One lysine stands out at this site, a long, flexible side chain on a helix of the transcription modulator YdgT from Erwiniaceae, with other basic residues close by. What should an antibody Fv, one heavy and one light chain, place around it? Structures and outcomes alike are computed, not measured: each effect comes from comparing how a prediction model scores the interfaces.

Target (YdgT): MTAQDYLFKFRKVNSLESLEKLFDHLNYSLTDDADLIQMYRAADHRRAELVSGGRLFDLGCVPKTVWRYVV

Starting design, heavy then light chain: VH: QVQLQQSGPGLVKPSQTLSLTCGISGDSISKWISEWNWLRQSPSRGLEWLGRTHLEDPDNNDYAVSMKSRITINPDTSRNQFSLQLNSVTPEDTAVYYCAREVLVDPGNLEPTFDVWGRGTLVTVSS VL: QSVLTQPPSASGTPGQRVTISCSGSSSNDGLDGMNWYQQVPGKPPKLLIYYDDEPPSGVSDRFSGSKSGTSASLAISGLQSEDEADYYCEALDIITLSWVFGGGTKLTVL

Predicted structure:
């Protein structure tokens, strides 16, 4: 699966708490390193969206200033 | 205005395949902020979510755990529609079947919800 | 397995305020949000409230939602005979990304 595919999954949840629960589940259930890399990219992207008040960004288009608020 | 129009047979015999189609007007199945869903409703089971399709990759569809072995949802971009196939039906599959639009996160007004529904199709599974 | 529990029925008289409850399982770390639907017999469900308390465009302000702890409520103020319908709560199972519906509440307007 691609990072966009995982981003569709993460965009169904709307809090950091719910995001981290889904992330933890995927991190333990996925076994393919390529899938894990794509999933990690999507999870970080969704963290950036959520700390921006739920503002949506295209993949690769998160402003650099937003990343300072992602823990 | 977005409208969903359902079609398909209302009577299916046990062990056969239930097949329904949902046509979309006033929106595009290709719109990335929307997902296209099938649900059903019966007196004994209430309202049940069956599955969703993403247009771009049907292999990434999500299905209810109880349905995964029997269900397929297929998008058809050329006809702006999506279908439900449910294999090996039994009388417990008798229900009113709905298609519905699920809107993903929308910065305007909507979070993940079913905001547009088809009219419903009663499917009876009987010998 | 996530479960949403609603009372099977509720009633009120015209002009009154009625609330309908919805509660998730006690270990509900797997549920997110709360949506409410109205269903008039013979018609598909209609969205009334999304994400706990947000009204969609075109829905009367007599309908309001709230969530406190593990419980959510739909409130209907100024009850009218047209409000007699079934009401469903809905939440997302975070792990499976499956939608979970409550069993529904039949509202009778006396």
């Amino acid at each position: 699966m691609t990072a966009q595919d995982y981003l569709f999954k993460f965009r169904k949840v709307n809090s950091l708490e719910s995001l981290e629960k889904l992330f933890d589940h995927l991190n333990y259930s996925l076994t393919d390193d390529a899938d894990l890399i794509q999933m990690y990219r999507a999870a970080d992207h969704r963290r950036a969206e959520l700390v921006s008040g739920g503002r949506l960004f295209d993949l690769g288009c998160v402003p650099k200033t937003v990343w300072r608020y992602v823990v | 205005q977005v409208q969903l129009q359902q079609s398909g047979p209302g009577l299916v015999k046990p062990s056969q395949t239930l097949s329904l189609t949902c046509g979309i007007s006033g929106d595009s199945i290709s719109k990335w902020i929307s997902e296209w869903n099938w649900l059903r409703q019966s007196p004994s089971r209430g309202l049940e979510w069956l599955g969703r399709t993403h247009l771009e990759d049907p292999d990434n569809n999500d299905y209810a755990v109880s349905m995964k072995s029997r269900i397929t949802i297929n998008p058809d971009t050329s006809r702006n529609q999506f279908s439900l196939q449910l294999n090996s039906v039994t009388p417990e599959d008798t229900a009113v079947y709905y298609c519905a639009r699920e809107v993903l996160v929308d910065p305007g007004n909507l979070e993940p919800t079913f905001d547009v529904w088809g009219r419903g199709t009663l499917v009876t599974v009987s010998s | 397995q996530s479960v949403l529990t609603q009372p099977p029925s509720a009633s009120g008289t015209p002009g009154q305020r009625v609330t309908i409850s919805c509660s998730g399982s006690s270990s509900n770390d797997g549920l997110d949000g709360m949506n409410w639907y109205q269903q008039v017999p013979g018609k598909p469900p209609k969205l009334l409230i999304y994400y706990d308390d947000e009204p969609p465009s075109g829905v009367s302000d007599r309908f309001s939602g709230s969530k406190s702890g593990t419980s959510a409520s739909l409130a209907i103020s100024g009850l009218q005979s047209e409000d007699e319908a079934d009401y469903y709560c809905e939440a997302l199972d975070i792990i499976t990304l499956s939608w979970v519906f409550g069993g529904g509440t039949k509202l009778t307007v006396l």

Numbering runs sequentially along each chain. The lysine is target Lys12. In the starting model, heavy Glu35 and Glu102 form salt bridges with it, while light Leu92 and Leu97 lie against it. Nearby, light Ile94 covers target Val13, Ser18, Lys21 and Leu22. This starting design is the first reference.

What happens when heavy Arg52Glu in CDR-H2 and light Leu92His in CDR-L3 are made together, one reversing a charge, the other replacing a nonpolar side chain with a more polar one?

Result: predicted binding is far weaker, and the reference stays. Arg52 sits against target Lys12 despite their like charges, and Leu92 also packs there. The model gives no reliable placement for the new side chains. Glu52 might be expected to suit a lysine, so charge alone doesn't explain the loss, and the pair can't be separated.

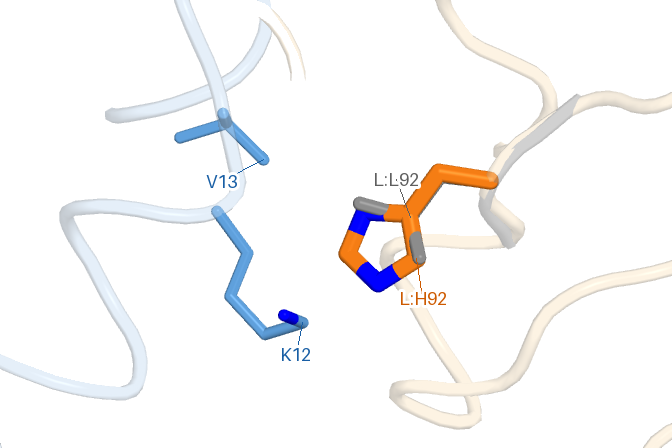
Light Leu92His, laid onto the earlier pose, near target Lys12 and Val13, with the old side chain gray, the new one orange and the target blue. Each close-up shows one of several predicted models, with close polar atoms joined by dashes; the text follows the consensus of the predictions, so the two can differ.

Now a single substitution in CDR-L3: light Ile94Asn. Can a polar side chain of modest size stand in for a branched nonpolar one?

Result: it is expected to hurt badly, so the reference is unchanged. Ile94 touches target Val13, Ser18, Lys21 and Leu22; with Asn94 the interface is no longer predicted with confidence. A likely reason is that the polar amide is a poor substitute for a nonpolar surface beside Val13 and Leu22.

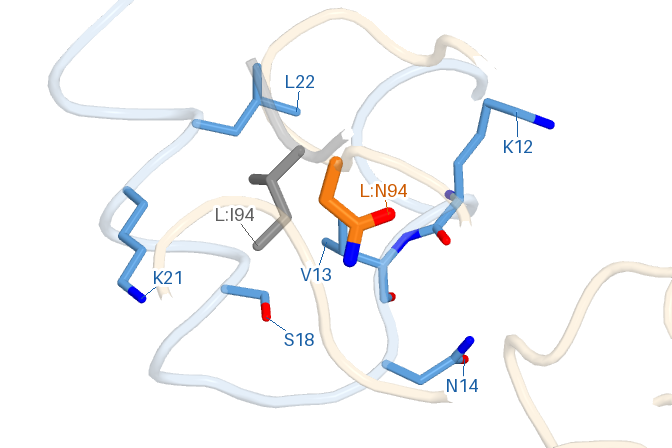
Light Ile94Asn, laid onto the earlier pose, among target Lys12, Val13, Asn14, Ser18, Lys21 and Leu22.

What if the light chain takes Leu31Asp in CDR-L1 plus Ile95Leu in CDR-L3, one adding a negative charge, the other only reshaping a nonpolar side chain?

Result: predicted binding is stronger, and this design becomes the reference. Leu31 has no lasting contact, whereas Asp31 forms a salt bridge with target Lys21. Residue 95 rests on target His25 before and after. Light Asp32 also gains contacts with target Asn14 and the backbone of Ser15. Opposite charges may contribute, but the two substitutions are not tested apart.

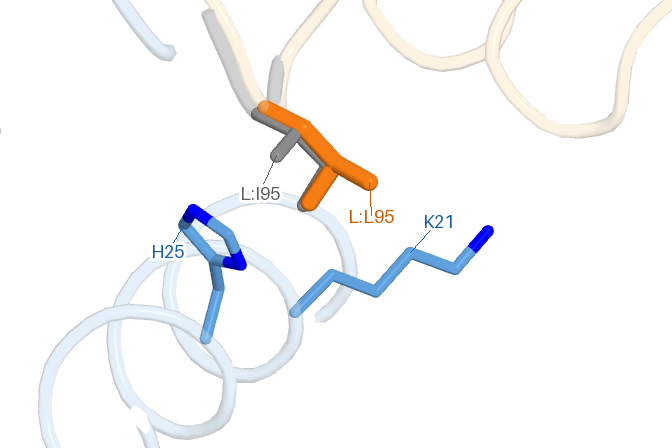
Light Ile95Leu beside target Lys21 and His25.

Turn to CDR-H2, with heavy His54Tyr plus Pro58Thr. Does a larger aromatic ring at 54 matter, with a small polar residue at 58?

Result: the pair is expected to help, and it is carried forward. Both His54 and Tyr54 pack against target Phe8, while residue 58 has no steady contact in either form. Heavy Trp32 lets go of Phe8, and heavy Asn60 adds a hydrogen bond from its own backbone to target Lys9. Tyr's larger aromatic surface may suit Phe8, though the pair shares the credit.

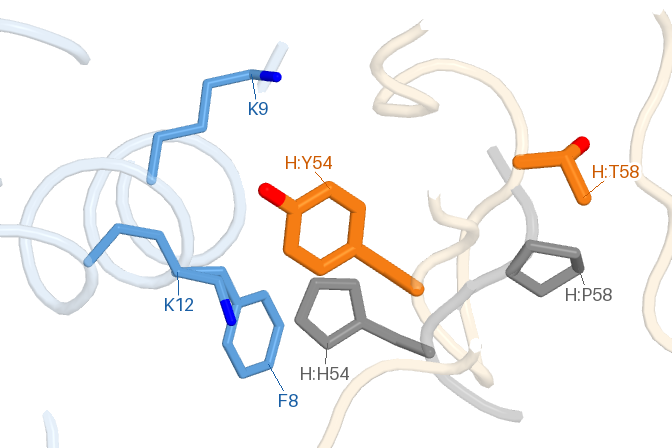
Heavy His54Tyr and Pro58Thr near target Phe8, Lys9 and Lys12.

How much side chain fits at light position 97 in CDR-L3? Consider Leu97Trp alone.

Result: predicted binding is much weaker, and the reference holds. Leu97 touches target Lys9 and Leu22; Trp97 keeps both and adds Lys12 and Leu26. More contacts, then, without a better prediction. Perhaps the bulk costs more than the added surface returns.

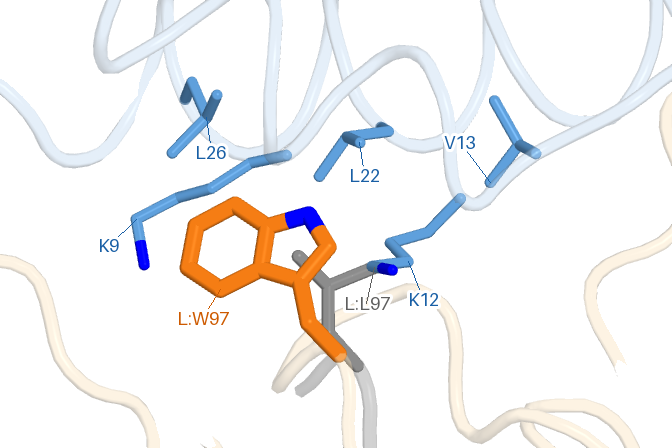
Light Leu97Trp among target Lys9, Lys12, Val13, Leu22 and Leu26.

Next, heavy Ile33Leu in CDR-H1 comes with light Asp31Val in CDR-L1. What does exchanging an acid for a nonpolar residue do here?

Result: there is essentially no change in predicted binding, and the substitutions are not kept. Val31 loses the salt bridge to target Lys21, while Leu33 settles more firmly on target Leu56 than Ile33 did. One effect may offset the other, but it is also possible that neither matters much.

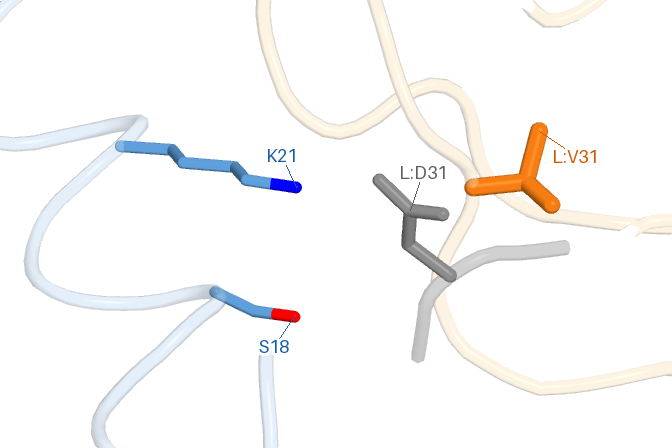
Light Asp31Val near target Ser18 and Lys21.

In CDR-H3, what does heavy Pro112Trp do, trading a compact ring for a large aromatic one that can also hydrogen-bond?

Result: it is expected to help, and Trp112 joins the reference. Pro112 already lies on target Lys12. Trp112 keeps that contact and adds a side-chain hydrogen bond to the backbone of target Arg11. Its broad surface and polar group together plausibly account for the gain, which belongs to this substitution alone.

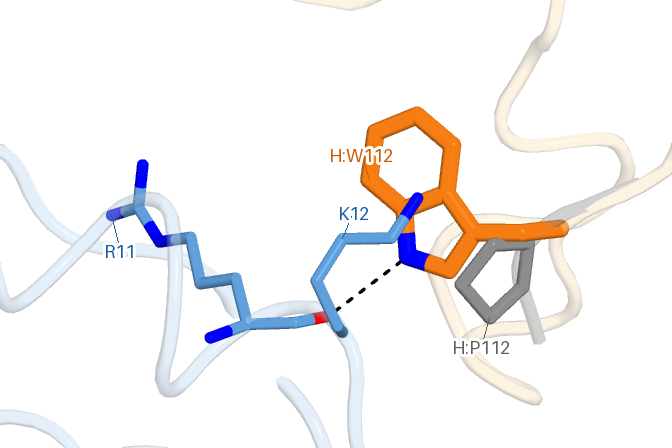
Heavy Pro112Trp at target Arg11 and Lys12.

Does an acid in CDR-H3 need to stay an acid? This design combines heavy Glu102Leu with Asn109Asp.

Result: predicted binding drops sharply, so neither is retained. Glu102 forms a salt bridge with target Lys12, which leucine cannot do; Asn109 only grazes target Asn14. No trustworthy interface is modelled afterward. The lost charge pair is a reasonable suspect, but Asn109Asp was changed too.

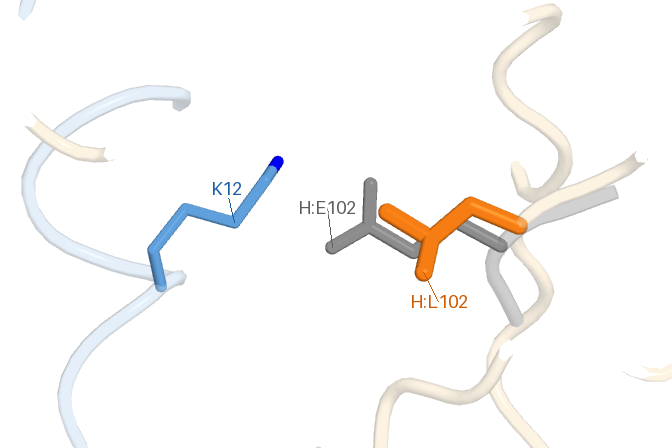
Heavy Glu102Leu facing target Lys12.

Back to light position 97, with Leu97Phe. Is a ring smaller than tryptophan's acceptable?

Result: no, it is expected to hurt substantially, and leucine remains. Phe97 touches the same target residues as Leu97, namely Lys9, Lys12 and Leu22. The contacts therefore don't explain the drop. As with Trp97, greater size or a rigid ring may fit poorly.

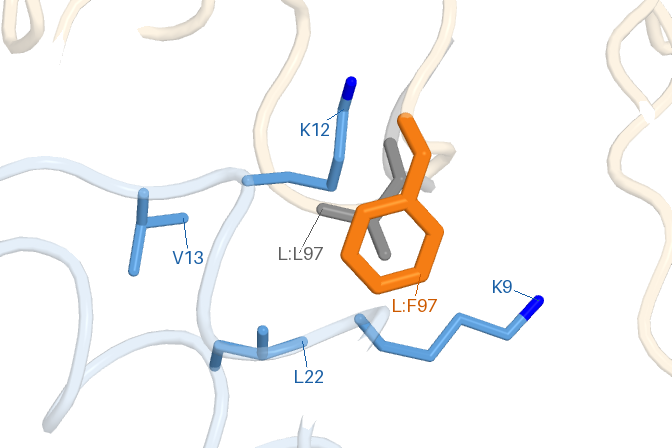
Light Leu97Phe among target Lys9, Lys12, Val13 and Leu22.

What follows from two heavy-chain substitutions, Tyr54Trp in CDR-H2 and Trp112Gln in CDR-H3?

Result: a far weaker prediction, with the reference kept. Trp54 still packs on target Phe8. Gln112 stays against target Lys12 and hydrogen-bonds to it, but no longer reaches the Arg11 backbone. Light Asp32 also loses its backbone hydrogen bond to target Asn14. Losing the aromatic surface at 112 may matter, though this pair cannot prove it.

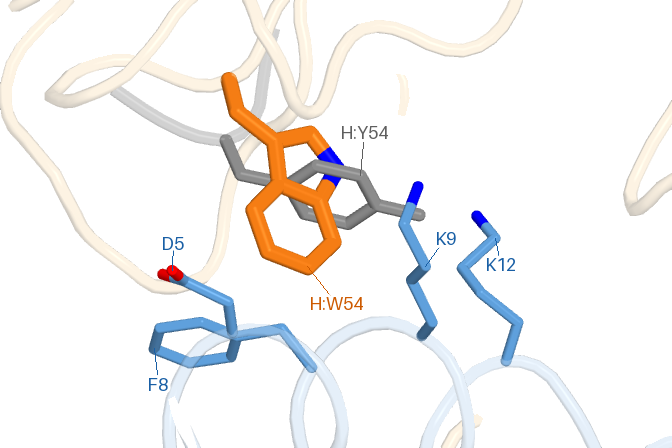
Heavy Tyr54Trp near target Asp5, Phe8, Lys9 and Lys12.

Then take position 112 by itself: heavy Trp112Ser. Can a small hydroxyl do the job?

Result: predicted binding is again much weaker, and Trp112 stays. Ser112 hydrogen-bonds to target Lys12, yet the packing there and the bond to the Arg11 backbone are gone. One polar contact seems not to replace a large aromatic side chain.

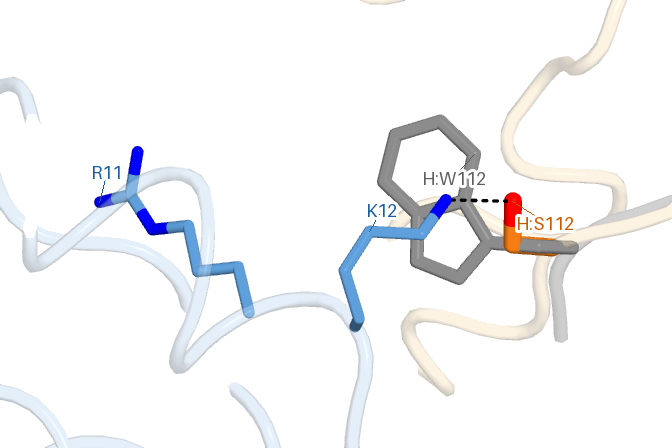
Heavy Trp112Ser at target Arg11 and Lys12.

What if heavy Glu35Val in CDR-H1 accompanies Trp112Gln?

Result: this too is expected to hurt greatly, and it is set aside. Glu35 both packs on target Lys12 and pairs with its charge; valine cannot form that salt bridge. The new interface is too uncertain to read contacts from. Either substitution, or both, could be responsible.

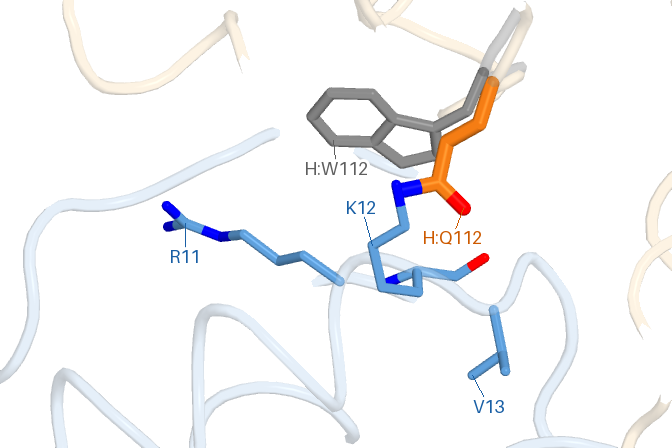
Heavy Trp112Gln, laid onto the earlier pose, near target Arg11, Lys12 and Val13.

Light position 94 returns, this time as Ile94Tyr. Does an aromatic residue with a hydroxyl fare better than asparagine?

Result: predicted binding is still far weaker, so isoleucine remains. Tyr94 keeps target Ser18 and Lys21, even hydrogen-bonding to the lysine, but loses Val13. Heavy Asn60 also drops its side-chain hydrogen bonds to Lys9 and the Asp5 backbone. A larger, more polar side chain may simply be ill suited to this spot.

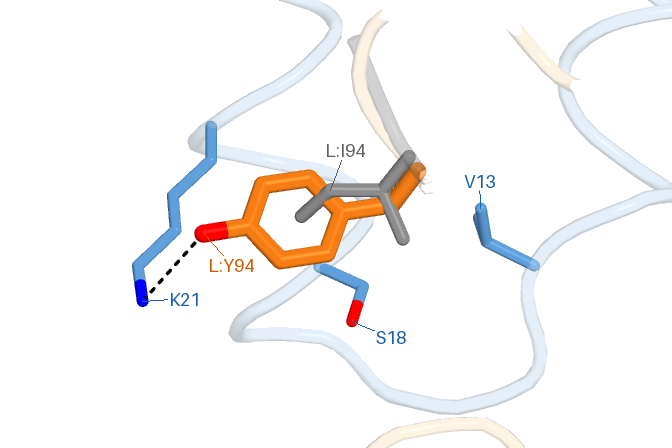
Light Ile94Tyr beside target Val13, Ser18 and Lys21.

If larger residues are one test of light position 97, what of a smaller one? Here light Leu97Thr is joined by heavy Asp59Thr in CDR-H2.

Result: the prediction is far weaker, and the reference stands. Leu97 contacts target Lys9, Lys12 and Leu22, while Asp59 has only a marginal contact with target Met1. The model settles on no dependable interface. Thr97 offers less nonpolar surface, a plausible cause that the second substitution leaves unproven.

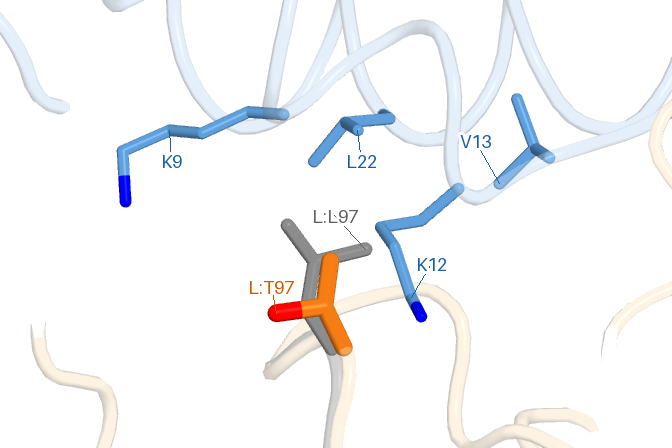
Light Leu97Thr among target Lys9, Lys12, Val13 and Leu22.

In CDR-H3, what does heavy Asn109Phe bring, a polar residue becoming a large aromatic one?

Result: predicted binding is stronger, and Phe109 is carried forward. Its own contact hardly changes: both residues come only marginally near target Asn14. Light Asp32 gains a hydrogen bond to target Ser15, but the contacts don't really explain the improvement.

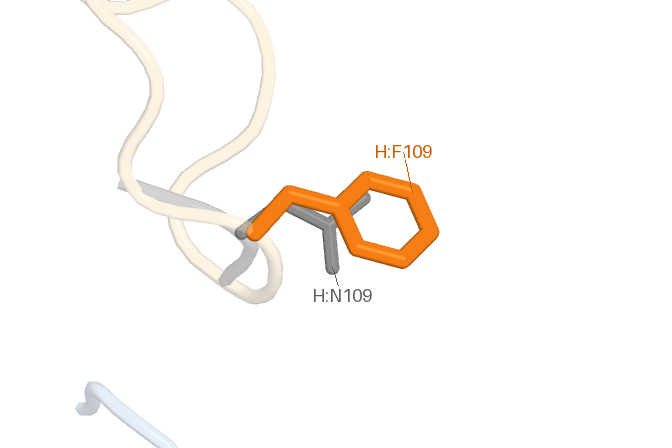
Heavy Asn109Phe, with no target residue close enough to be drawn.

Finally for CDR-H2, does heavy Asn60Gly, which removes a whole side chain, matter?

Result: predicted binding is about the same, and Asn60 stays in the reference. Asn60 packs on target Asp5 and its side chain hydrogen-bonds to the Asp5 backbone and to Lys9. Gly60 keeps only the backbone hydrogen bond to Lys9. The side chain's contacts thus appear to add little.

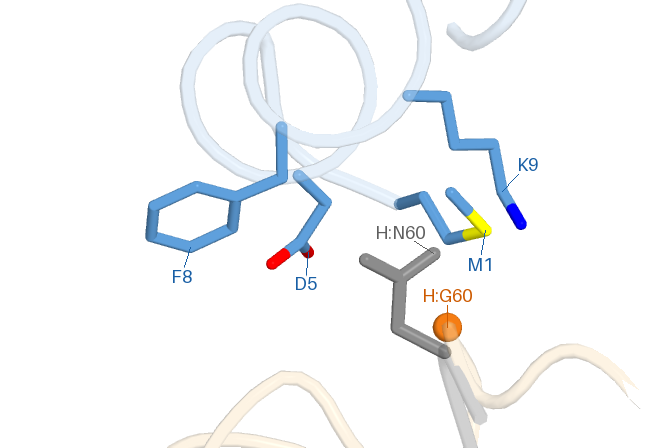
Heavy Asn60Gly near target Met1, Asp5, Phe8 and Lys9.

The best design is therefore the reference carrying light Leu31Asp and Ile95Leu with heavy His54Tyr, Pro58Thr, Pro112Trp and Asn109Phe. Its predicted binding is far stronger than the starting design's.

Final design, heavy then light chain: VH: QVQLQQSGPGLVKPSQTLSLTCGISGDSISKWISEWNWLRQSPSRGLEWLGRTYLEDTDNNDYAVSMKSRITINPDTSRNQFSLQLNSVTPEDTAVYYCAREVLVDPGFLEWTFDVWGRGTLVTVSS VL: QSVLTQPPSASGTPGQRVTISCSGSSSNDGDDGMNWYQQVPGKPPKLLIYYDDEPPSGVSDRFSGSKSGTSASLAISGLQSEDEADYYCEALDILTLSWVFGGGTKLTVL

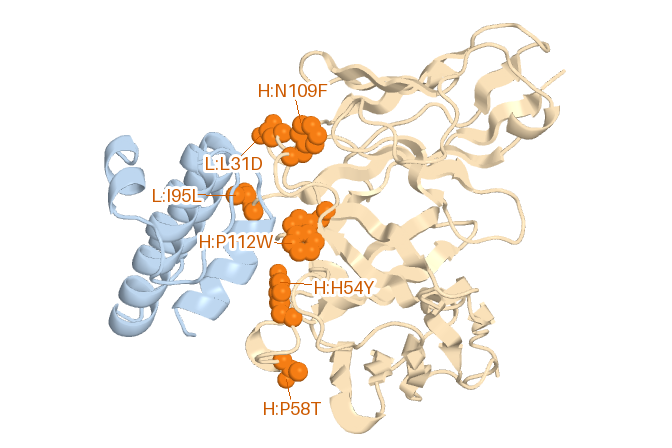
The whole final complex, target pale blue and binder pale orange, with the side chains that differ from the start as orange spheres.

What, then, does this target want from a binder? The predictions favor surrounding target Lys12 with both charge and surface. Acids at heavy 35 and 102 suit it, although each was replaced only alongside another substitution. Heavy 112 favors tryptophan: it improves on proline, and serine alone is much worse. Glutamine also fares badly there, but only in pairs.

Light 97 favors leucine. Phenylalanine and tryptophan each hurt alone, and threonine hurts in a pair, so avoid added bulk and be wary of trimming. Light 94 favors isoleucine, a compact nonpolar residue; avoid asparagine and tyrosine. An aromatic residue at heavy 54 suits target Phe8, with tyrosine the better supported choice.

Other positions teach caution. An acid at light 31 can pair with target Lys21, but losing it alongside another substitution costs little. Phenylalanine at heavy 109 helps for reasons the contacts don't show, and the side chain at heavy 60 seems dispensable. Above all, don't count contacts alone: at light 97, keeping or even adding them still goes with a much weaker prediction.